# Editing a nanobody against a DUF3168 protein

The target is a DUF3168 domain-containing protein from Betaproteobacteria, and the sequence used here may be just one domain of it.

Target sequence: MADPLAWEMALTRAEFLRLLPVAVGDAPFRIDGDGIVSNGGPPPWRIRLEDRPPRAFGPVGIPVLAVTLEVDADGAARDAFIARFLLGYQRAGG

The binder is a nanobody of 114 residues, with three binding loops (CDR1, CDR2 and CDR3) on a supporting framework.

Starting sequence: QVQLQESGGGLVQAGGSLRLSCAASGSIDNIHSMGWYRQAPGKQREFVAISLSESKYYAGSVKGRFTISRDNAKNTVYLQMNSLEPEDTAVYYCNVIAGVFSYWGQGTQVTVSA

Folding the sequences together gives this model.
Amino acid sequence: MADPLAWEMALTRAEFLRLLPVAVGDAPFRIDGDGIVSNGGPPPWRIRLEDRPPRAFGPVGIPVLAVTLEVDADGAARDAFIARFLLGYQRAGG
Amino acid sequence: QVQLQESGGGLVQAGGSLRLSCAASGSIDNIHSMGWYRQAPGKQREFVAISLSESKYYAGSVKGRFTISRDNAKNTVYLQMNSLEPEDTAVYYCNVIAGVFSYWGQGTQVTVSA
Repeated sequence: MADPLAWEMALTRAEFLRLLPVAVGDAPFRIDGDGIVSNGGPPPWRIRLEDRPPRAFGPVGIPVLAVTLEVDADGAARDAFIARFLLGYQRAGG
Repeated sequence: QVQLQESGGGLVQAGGSLRLSCAASGSIDNIHSMGWYRQAPGKQREFVAISLSESKYYAGSVKGRFTISRDNAKNTVYLQMNSLEPEDTAVYYCNVIAGVFSYWGQGTQVTVSA
């Protein structure tokens, strides 16, 4: 139904998962390999993660994680979920 | 959300110079790094230069010829490219990491004629 969203994030898989509960509003979910699936709604959602090689510059490395999000909702409900999700990760880089 | 606007690409003869710019706008909090990558036809995207905190790093093939700089007040990164060679021909991409999100520009073509 709705188009998936994708980001490249500069954090490890472990860090992504640590922040996820707040980012999805403490909604329950389960982890199945590279996939993460909400336990229902509202709204139902699914995330897929792909670890990519980090970017290395001398002694410094930057992790690279590809994140795909599908939200089974339209309109205001979809927009509200995405805004909360992004806020949960936009503040994390500090 | 962050929007990137690249400029400064074009056609130049070998030995010439170009200056690329990339301005970041939008919800810009906590910029971690700003940098440049390039992709020549038939090749993988490769690292060119990055400004990370107060450090600058360059790919070996451009070191001494290219200089990266930032204007933090304008959230803009520059790439001064001197002594250009035909092998520098590529689409140049700006990359900005703000918070944990990585953003890419659409690219600007640089063509260096022999």

The site includes a target strand at W7 to M9, the loop after it at A10 and L11, and helical residues E15 and L19. It also takes in a strand and loop region from R55 to I62, and a helix carrying L86 to R91 that leads into the tail, A92 to G94. Positions are numbered sequentially along each chain, not by an antibody scheme.

Nothing here is measured in a lab: every structure and every effect is a computed prediction. Each round edits the best design so far, called the parent sequence, and is compared with it.

## Round 1: I50T/Y57M/F101Q

Q: What follows from I50T/Y57M in CDR2 together with F101Q in CDR3?

A: The modelled interaction gets much weaker, and the parent sequence stays. In the parent, binder I50 and Y57 lie against target F57, while binder F101 nestles among target W7, M9, L86, Y89 and Q90. The variant cannot be placed reliably, so its contacts are unknown. Trading nonpolar surface for polar groups at two greasy patches is a plausible cause, but no single edit can be blamed.

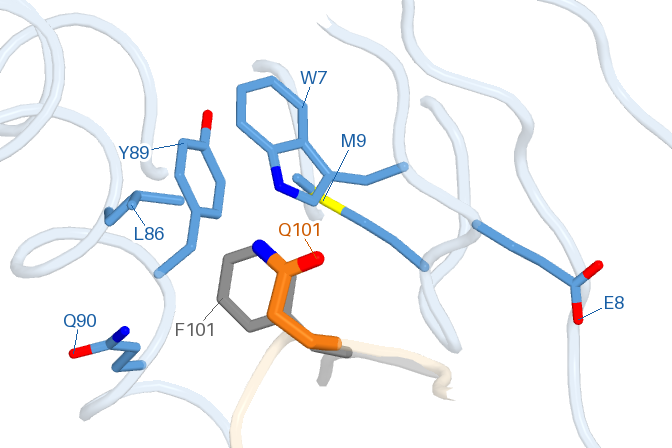
F101Q, overlaid on the parent's pose near target W7, M9, L86, Y89 and Q90, with the old side chain gray, the new one orange and target residues blue. These views use one predicted model apiece and draw its polar contacts as dashes; the text follows the consensus of the predictions, so the two can differ.

## Round 2: I97D

Q: What does an acidic side chain do in place of I97 in CDR3?

A: I97D is predicted to weaken binding and is dropped. The isoleucine touches target A10 and I62, whereas the aspartate gives these up for a salt bridge with target R55. Binder H32 gains a hydrogen bond to the target G93 backbone, but binder L52 leaves target V60 and binder S102 loses a hydrogen bond to target E8. The charge pair apparently does not repay the lost contacts and the cost of taking a carboxylate out of water.

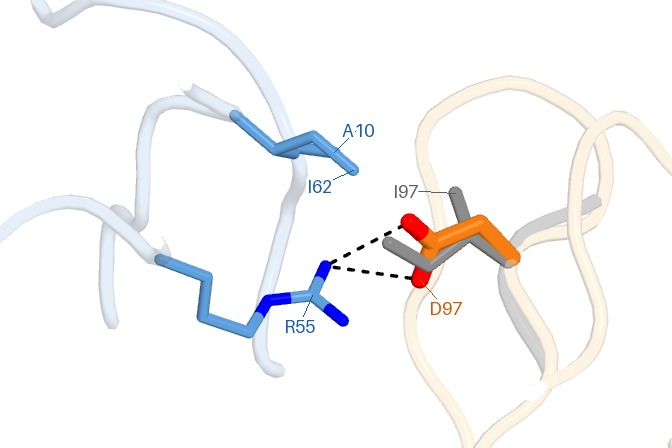
I97D beside target A10, R55 and I62.

## Round 3: S33Y/G99A/V100A

Q: How does the design respond to S33Y in CDR1 with G99A/V100A in CDR3?

A: Predicted binding is about unchanged, so the parent sequence is kept. Binder S33 only grazes target I62, while the tyrosine rests against both I62 and F57. Binder A99 makes firmer contact with target Q90 than the glycine does. Binder A100 keeps the backbone hydrogen bond to target A10 and the contacts with L11 and Y89, but loses A92. Small gains and losses may cancel.

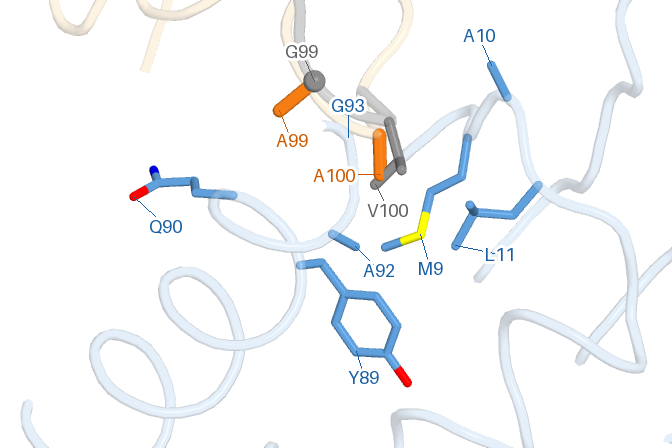
V100A and G99A near target A10, L11, Y89, Q90 and A92.

## Round 4: L52D/E54R/V100Y

Q: What happens with L52D/E54R in CDR2 and V100Y in CDR3?

A: This set is predicted to strengthen binding and becomes the parent sequence. Binder Y100 retains the valine's contacts, extends to target L19 and G93, and adds a backbone hydrogen bond with target Y89. In CDR1, binder N30 now bonds to the target Q90 backbone and binder H32 meets target G93 and G94.

Binder position 52 loses its contact with target V60, and position 54 has no lasting contact before or after. The tyrosine, large enough to span the target's L11 loop and tail, is the likeliest contributor, though it is not tested alone.

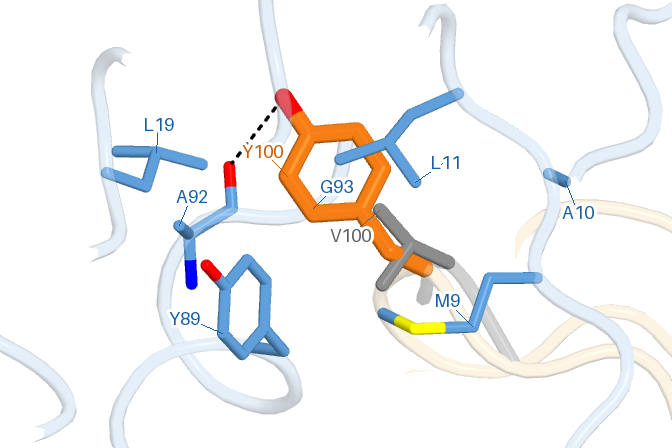
V100Y among target A10, L11, L19, Y89, A92 and G93.

## Round 5: D29I/I50V/I97K

Q: What comes of one edit in each loop, D29I/I50V/I97K?

A: The modelled interaction gets stronger, and all three edits are carried forward. Binder D29 has no regular partner, but I29 settles against target Q90. Binder V50 keeps the contact with target F57, and binder K97 adds F57 to the isoleucine's A10 and I62, presumably through its long carbon chain.

Binder N30 and Y37 gain hydrogen bonds to the backbone of target A92 and A56, respectively. Binder S33 replaces binder Y57 against target F57, and binder S102 loses a bond to target R55. With so much shifting, the credit cannot be divided.

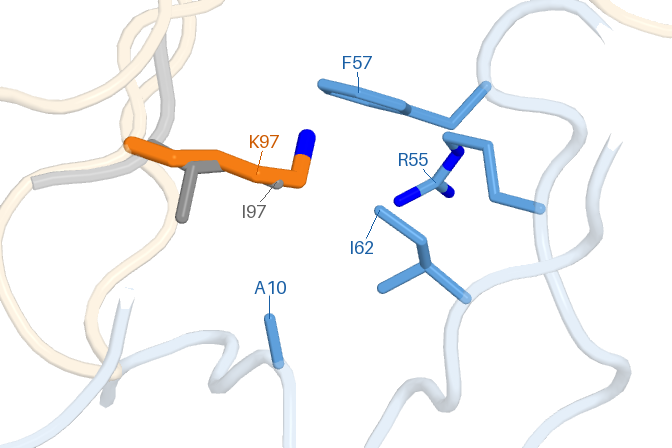
I97K with target A10, R55, F57 and I62.

## Round 6: N30S/S33N/D52F

Q: How do N30S/S33N in CDR1 and D52F in CDR2 fare?

A: They are expected to hurt considerably and are discarded. Binder N30 hydrogen-bonds to the backbone of target Q90, R91 and A92, and the shorter serine holds none of these. Binder N33 stays against target F57 and binder F52 firms up a faint contact there, while binder K97 loses target F57 and I62. New bonds to target R55 from binder Y37 and S102 do not rescue the design. Losing the asparagine's grip on the end of the helix is a likely part of the cost.

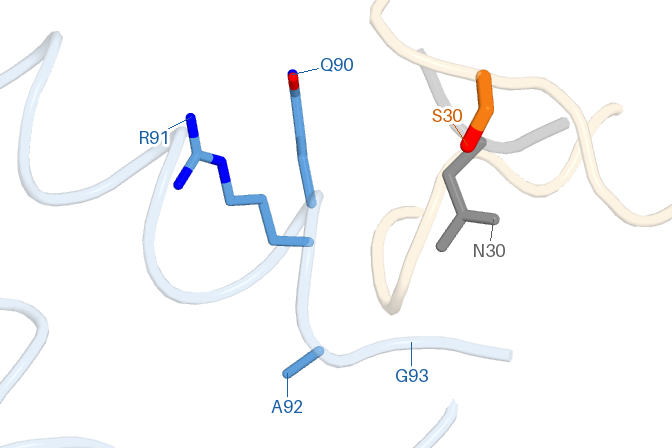
N30S next to target Q90, R91, A92 and G93.

## Round 7: G99N/Y100S/S102N

Q: What is the effect of G99N/Y100S/S102N, all in CDR3?

A: The combination is predicted to impair binding severely, so the parent sequence stands. In the parent, binder G99 skims the target's helix end and tail, binder Y100 touches target L11, L19, A92 and G93, and binder S102 bonds to target E8 through backbone and side chain. No trustworthy bound arrangement emerges for the variant. Serine cannot cover the tyrosine's surface, but either asparagine could also be at fault.

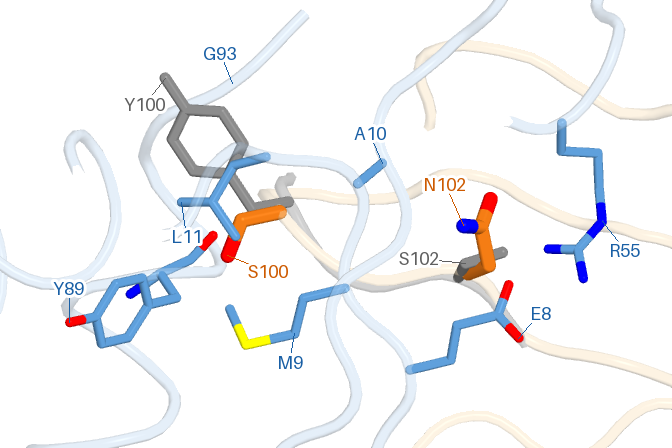
Y100S and S102N, overlaid on the parent's pose near target E8, A10, L11 and Y89.

## Round 8: V50I/K56S/Y100L

Q: Where do V50I/K56S in CDR2 and Y100L in CDR3 lead?

A: Predicted binding weakens sharply, and none of the edits is kept. Binder L100 preserves the backbone bonds to target A10 and Y89 but falls short of L19. Binder position 50 still touches target F57, although framework residue F47 no longer does, and binder position 56 stays clear of the target. The tyrosine's reach may matter, but these modest contact changes do not fully explain so large a drop.

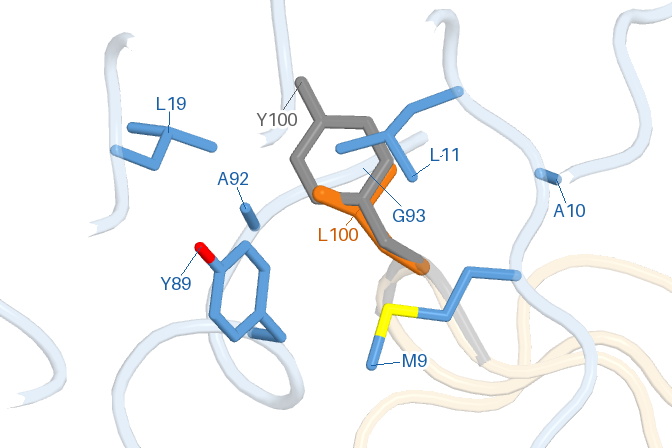
Y100L among target A10, L11, L19, Y89, A92 and G93.

## Round 9: Y57V/Y100M/S102H

Q: What about Y57V in CDR2 with Y100M/S102H in CDR3?

A: The modelled interaction gets far weaker, leaving the parent sequence in place. The edits remove the ring of binder Y57 from target G58 and P59, swap the ring of binder Y100 for a flexible chain, and put a bulkier group at binder S102, which faces target E8. The predicted complex is too uncertain to show new contacts or to single out a cause.

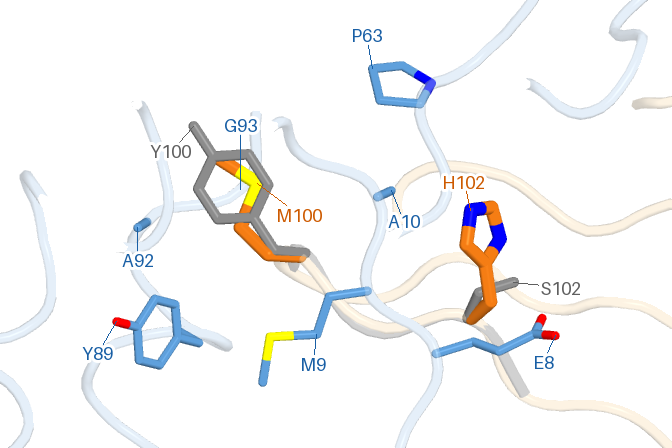
Y100M and S102H near target E8, M9, A10, Y89 and A92.

## Round 10: S33L/D52W

Q: What do larger side chains, S33L in CDR1 and D52W in CDR2, bring?

A: The pair is predicted to weaken binding and is set aside. Binder L33 touches target F57 as the serine does, and binder W52 leans on that ring where the aspartate only brushes it. Meanwhile binder K97 loses F57. The newcomers may be displacing an existing contact more than adding useful surface.

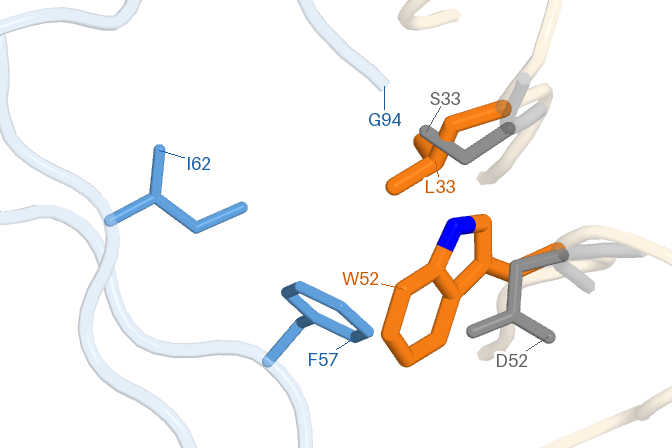
S33L and D52W around target F57, I62 and G94.

## Round 11: S33L

Q: And what does S33L do by itself?

A: It is expected to hurt, so the serine stays. Binder S33 touches target F57, but here the leucine makes no consistent contact with the target. Extra hydrophobic bulk evidently does not ensure better packing. Since tyrosine is tolerated in round 3, on a different parent and with other edits, the trouble may be leucine's branched shape more than its size.

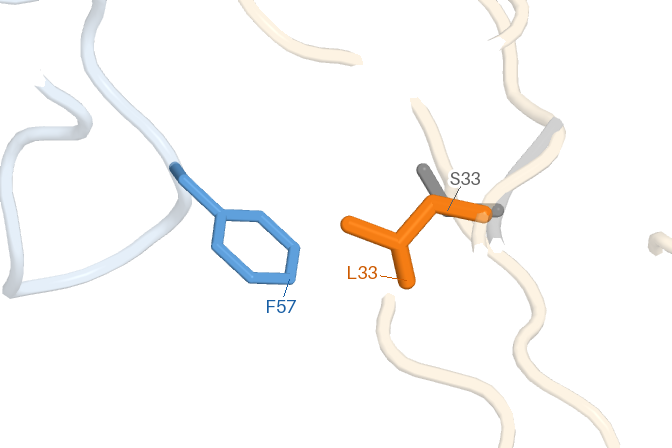
S33L beside target F57.

## Round 12: G99L

Q: What results from G99L in CDR3?

A: This single edit is predicted to impair binding greatly and is not retained. The glycine passes lightly over target Y89, Q90 and the tail, while the leucine presses against Q90, R91 and A92. Its neighbors pay: binder N30 loses its bond to the target A92 backbone, and binder Y100 loses both its backbone bond with target Y89 and its contact with A92. The side chain seems to wedge into a space where the backbones need to approach closely.

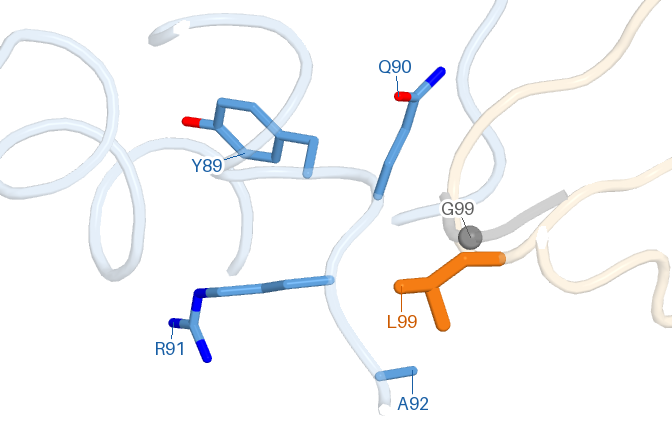
G99L with target Y89, Q90, R91 and A92.

## Round 13: S33N/G99N

Q: How do two asparagines, S33N in CDR1 and G99N in CDR3, play out?

A: The modelled interaction gets weaker, and the parent sequence is unchanged. Binder N33 keeps the contact with target F57. Binder N99 touches target Q90 and bonds to the R91 backbone, and binder H32 and Y100 also pick up R91. However, binder I29 leaves target Q90, and binder N30 loses its bonds to the Q90 and A92 backbone. A polar side chain at position 99 thus appears to disturb CDR1 as well, though S33N may share the blame.

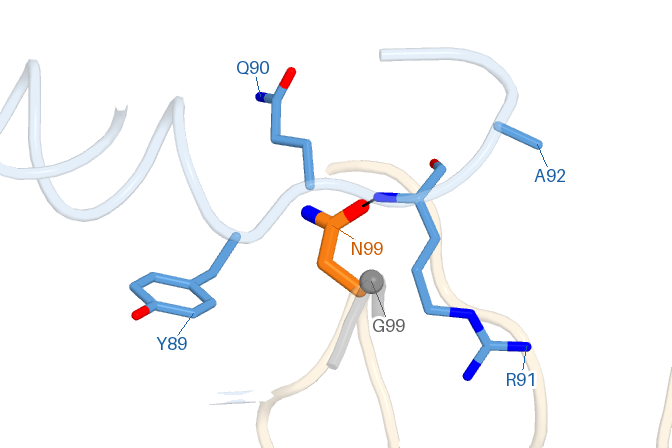
G99N near target Y89, Q90, R91 and A92.

## Round 14: H32Y/Y100V

Q: What happens when H32Y in CDR1 accompanies Y100V in CDR3?

A: Binding is predicted to weaken markedly, and both edits are dropped. Binder position 32 moves from target G94 to F57. Binder V100 keeps the backbone bond to target A10 and touches M9, L11, Y89 and A92, but gives up L19, G93 and the backbone bond with Y89. Binder N30 also loses its bond to target A92. Both edits plausibly loosen the hold on the target's tail.

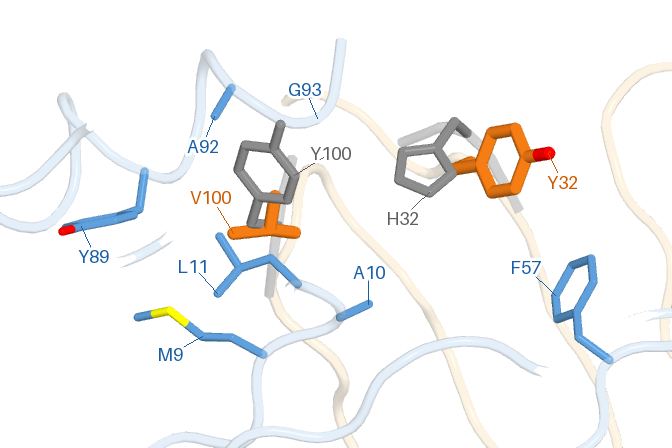
Y100V and H32Y with target A10, L11, F57, Y89, A92 and G93.

## Round 15: I29L/G99I

Q: What is the outcome of I29L in CDR1 with G99I in CDR3?

A: They are expected to hurt a great deal, so the parent sequence remains. Binder L29 lacks the isoleucine's contact with target Q90. Binder I99 presses on target Q90, R91 and A92, and the bonds from binder N30 to target A92 and from binder Y100 to target Y89 disappear. The echo of G99L supports the idea that this position has little room.

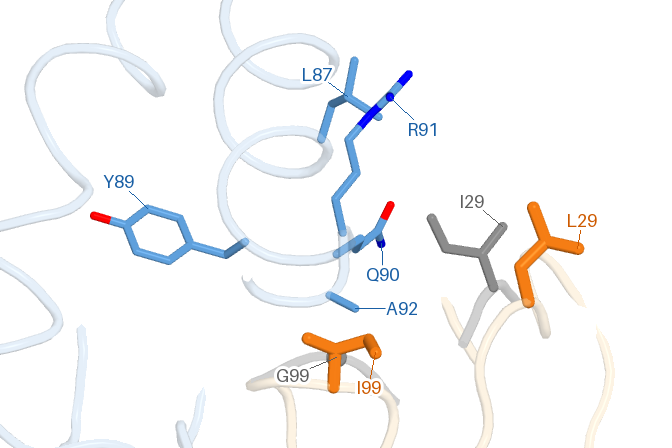
G99I and I29L near target L87, Y89, Q90, R91 and A92.

## Round 16: K97I

Q: What does K97I, a return to the starting residue in CDR3, do?

A: It is predicted to improve binding and enters the parent sequence. The isoleucine keeps target A10 and F57 while losing I62, and binder Y37, N95 and S102 all gain hydrogen bonds to target R55. Removing a positive charge near that arginine may let it settle against the binder. In hindsight, the gain in round 5 probably comes from the other edits.

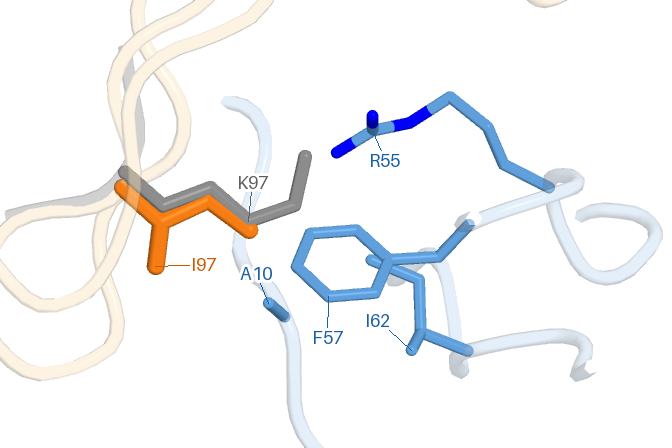
K97I with target A10, R55, F57 and I62.

## Round 17: S55G/N95Y

Q: How does the design take S55G in CDR2 and N95Y in CDR3?

A: The modelled interaction stays about level, and the pair is not adopted. Binder position 55 is out of contact either way. Binder N95 hydrogen-bonds to target R55, whereas the tyrosine lies against R55, F57 and I62. That broader contact may be offset by losses, as binder I29 leaves target R91, binder Y37 loses its bond to target R55, and binder S102 loses one to target E8.

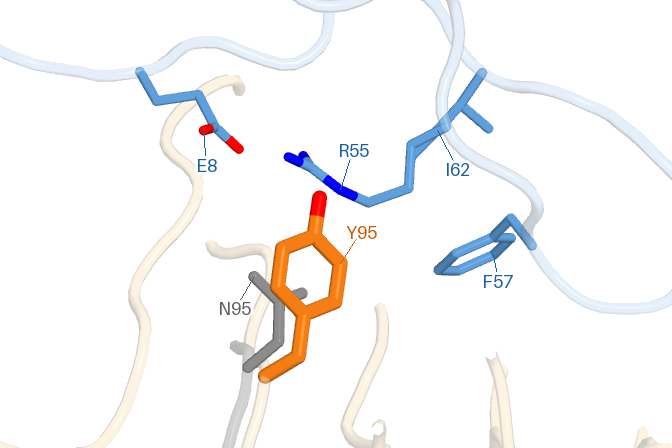
N95Y among target E8, R55, F57 and I62.

## Round 18: N95Y/F101V

Q: What comes of pairing N95Y with F101V, both in CDR3?

A: Together they are predicted to strengthen binding, and both are kept. Binder Y95 again trades a hydrogen bond for packing, here against target R55 and F57. Binder V101 keeps target W7, Y89 and Q90 but releases M9 and L86. In CDR1, the backbones of S27 and I29 gain hydrogen bonds to target Q90, and I29 reaches target L87. These gains seem to outweigh the side-chain bonds lost from binder Y37 and S102.

The smaller valine may let CDR1 close in on the helix. Round 17 hints that N95Y is not enough, but neither edit is tested alone.

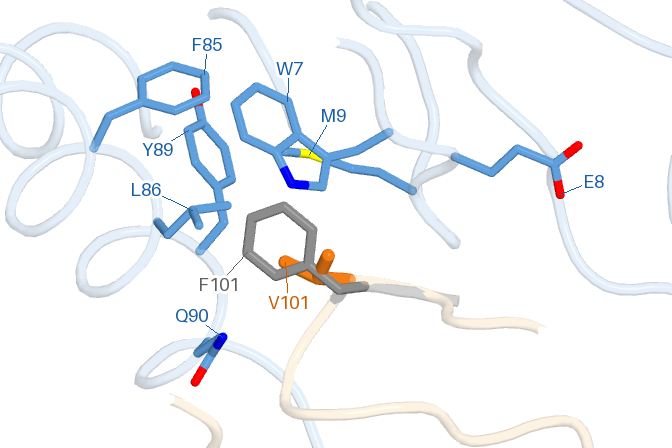
F101V among target W7, M9, L86, Y89 and Q90.

## The resulting design

The best design is the one from round 18, which differs from the start by D29I/I50V/L52D/E54R/N95Y/V100Y/F101V. Its interface is modelled with confidence, and it is predicted to bind much more strongly than the starting nanobody.

Final sequence: QVQLQESGGGLVQAGGSLRLSCAASGSIINIHSMGWYRQAPGKQREFVAVSDSRSKYYAGSVKGRFTISRDNAKNTVYLQMNSLEPEDTAVYYCYVIAGYVSYWGQGTQVTVSA

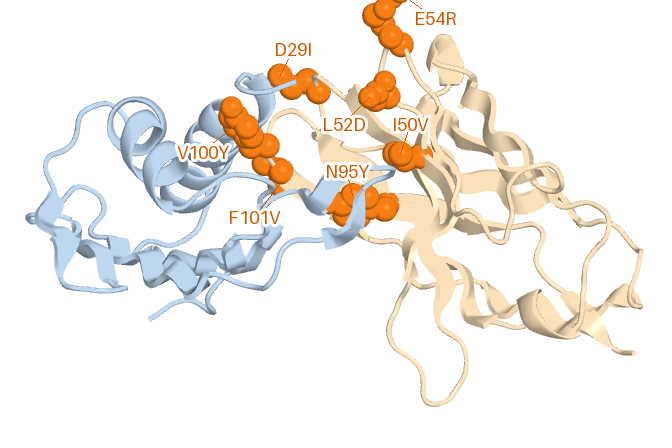
The whole final complex, with the target pale blue, the binder pale orange and side chains that differ from the start as orange spheres.

## What this target wants from a binder

The predictions favor a CDR3 that pairs backbone to backbone with the target, through binder position 102 at target E8 and position 100 at target A10 and Y89. Tyrosine is preferred at 100, where it reaches target L11, E15, L19 and the tail. Every later replacement is predicted to weaken binding, although always alongside other edits. Binder 101 appears to suit a nonpolar side chain facing target W7 and Y89, and valine is large enough in the company of Y95.

At the end of the target helix, the models favor isoleucine at binder 29 and an asparagine at 30 that bonds to the backbone from target Q90 to G93. Binder 99 is best left as glycine: alanine seems tolerated in one combination, but larger residues disrupt neighboring hydrogen bonds.

Around target R55 and F57, the favored surface is uncharged and largely aromatic or aliphatic, made of binder Y37, F47, V50, Y95, I97 and W104, with serine at 33 and Y57 beside the target's G58 and P59. The predictions argue against either charge at binder 97, leucine at 33, and any added bulk that wins a local contact at the expense of the backbone bonds nearby.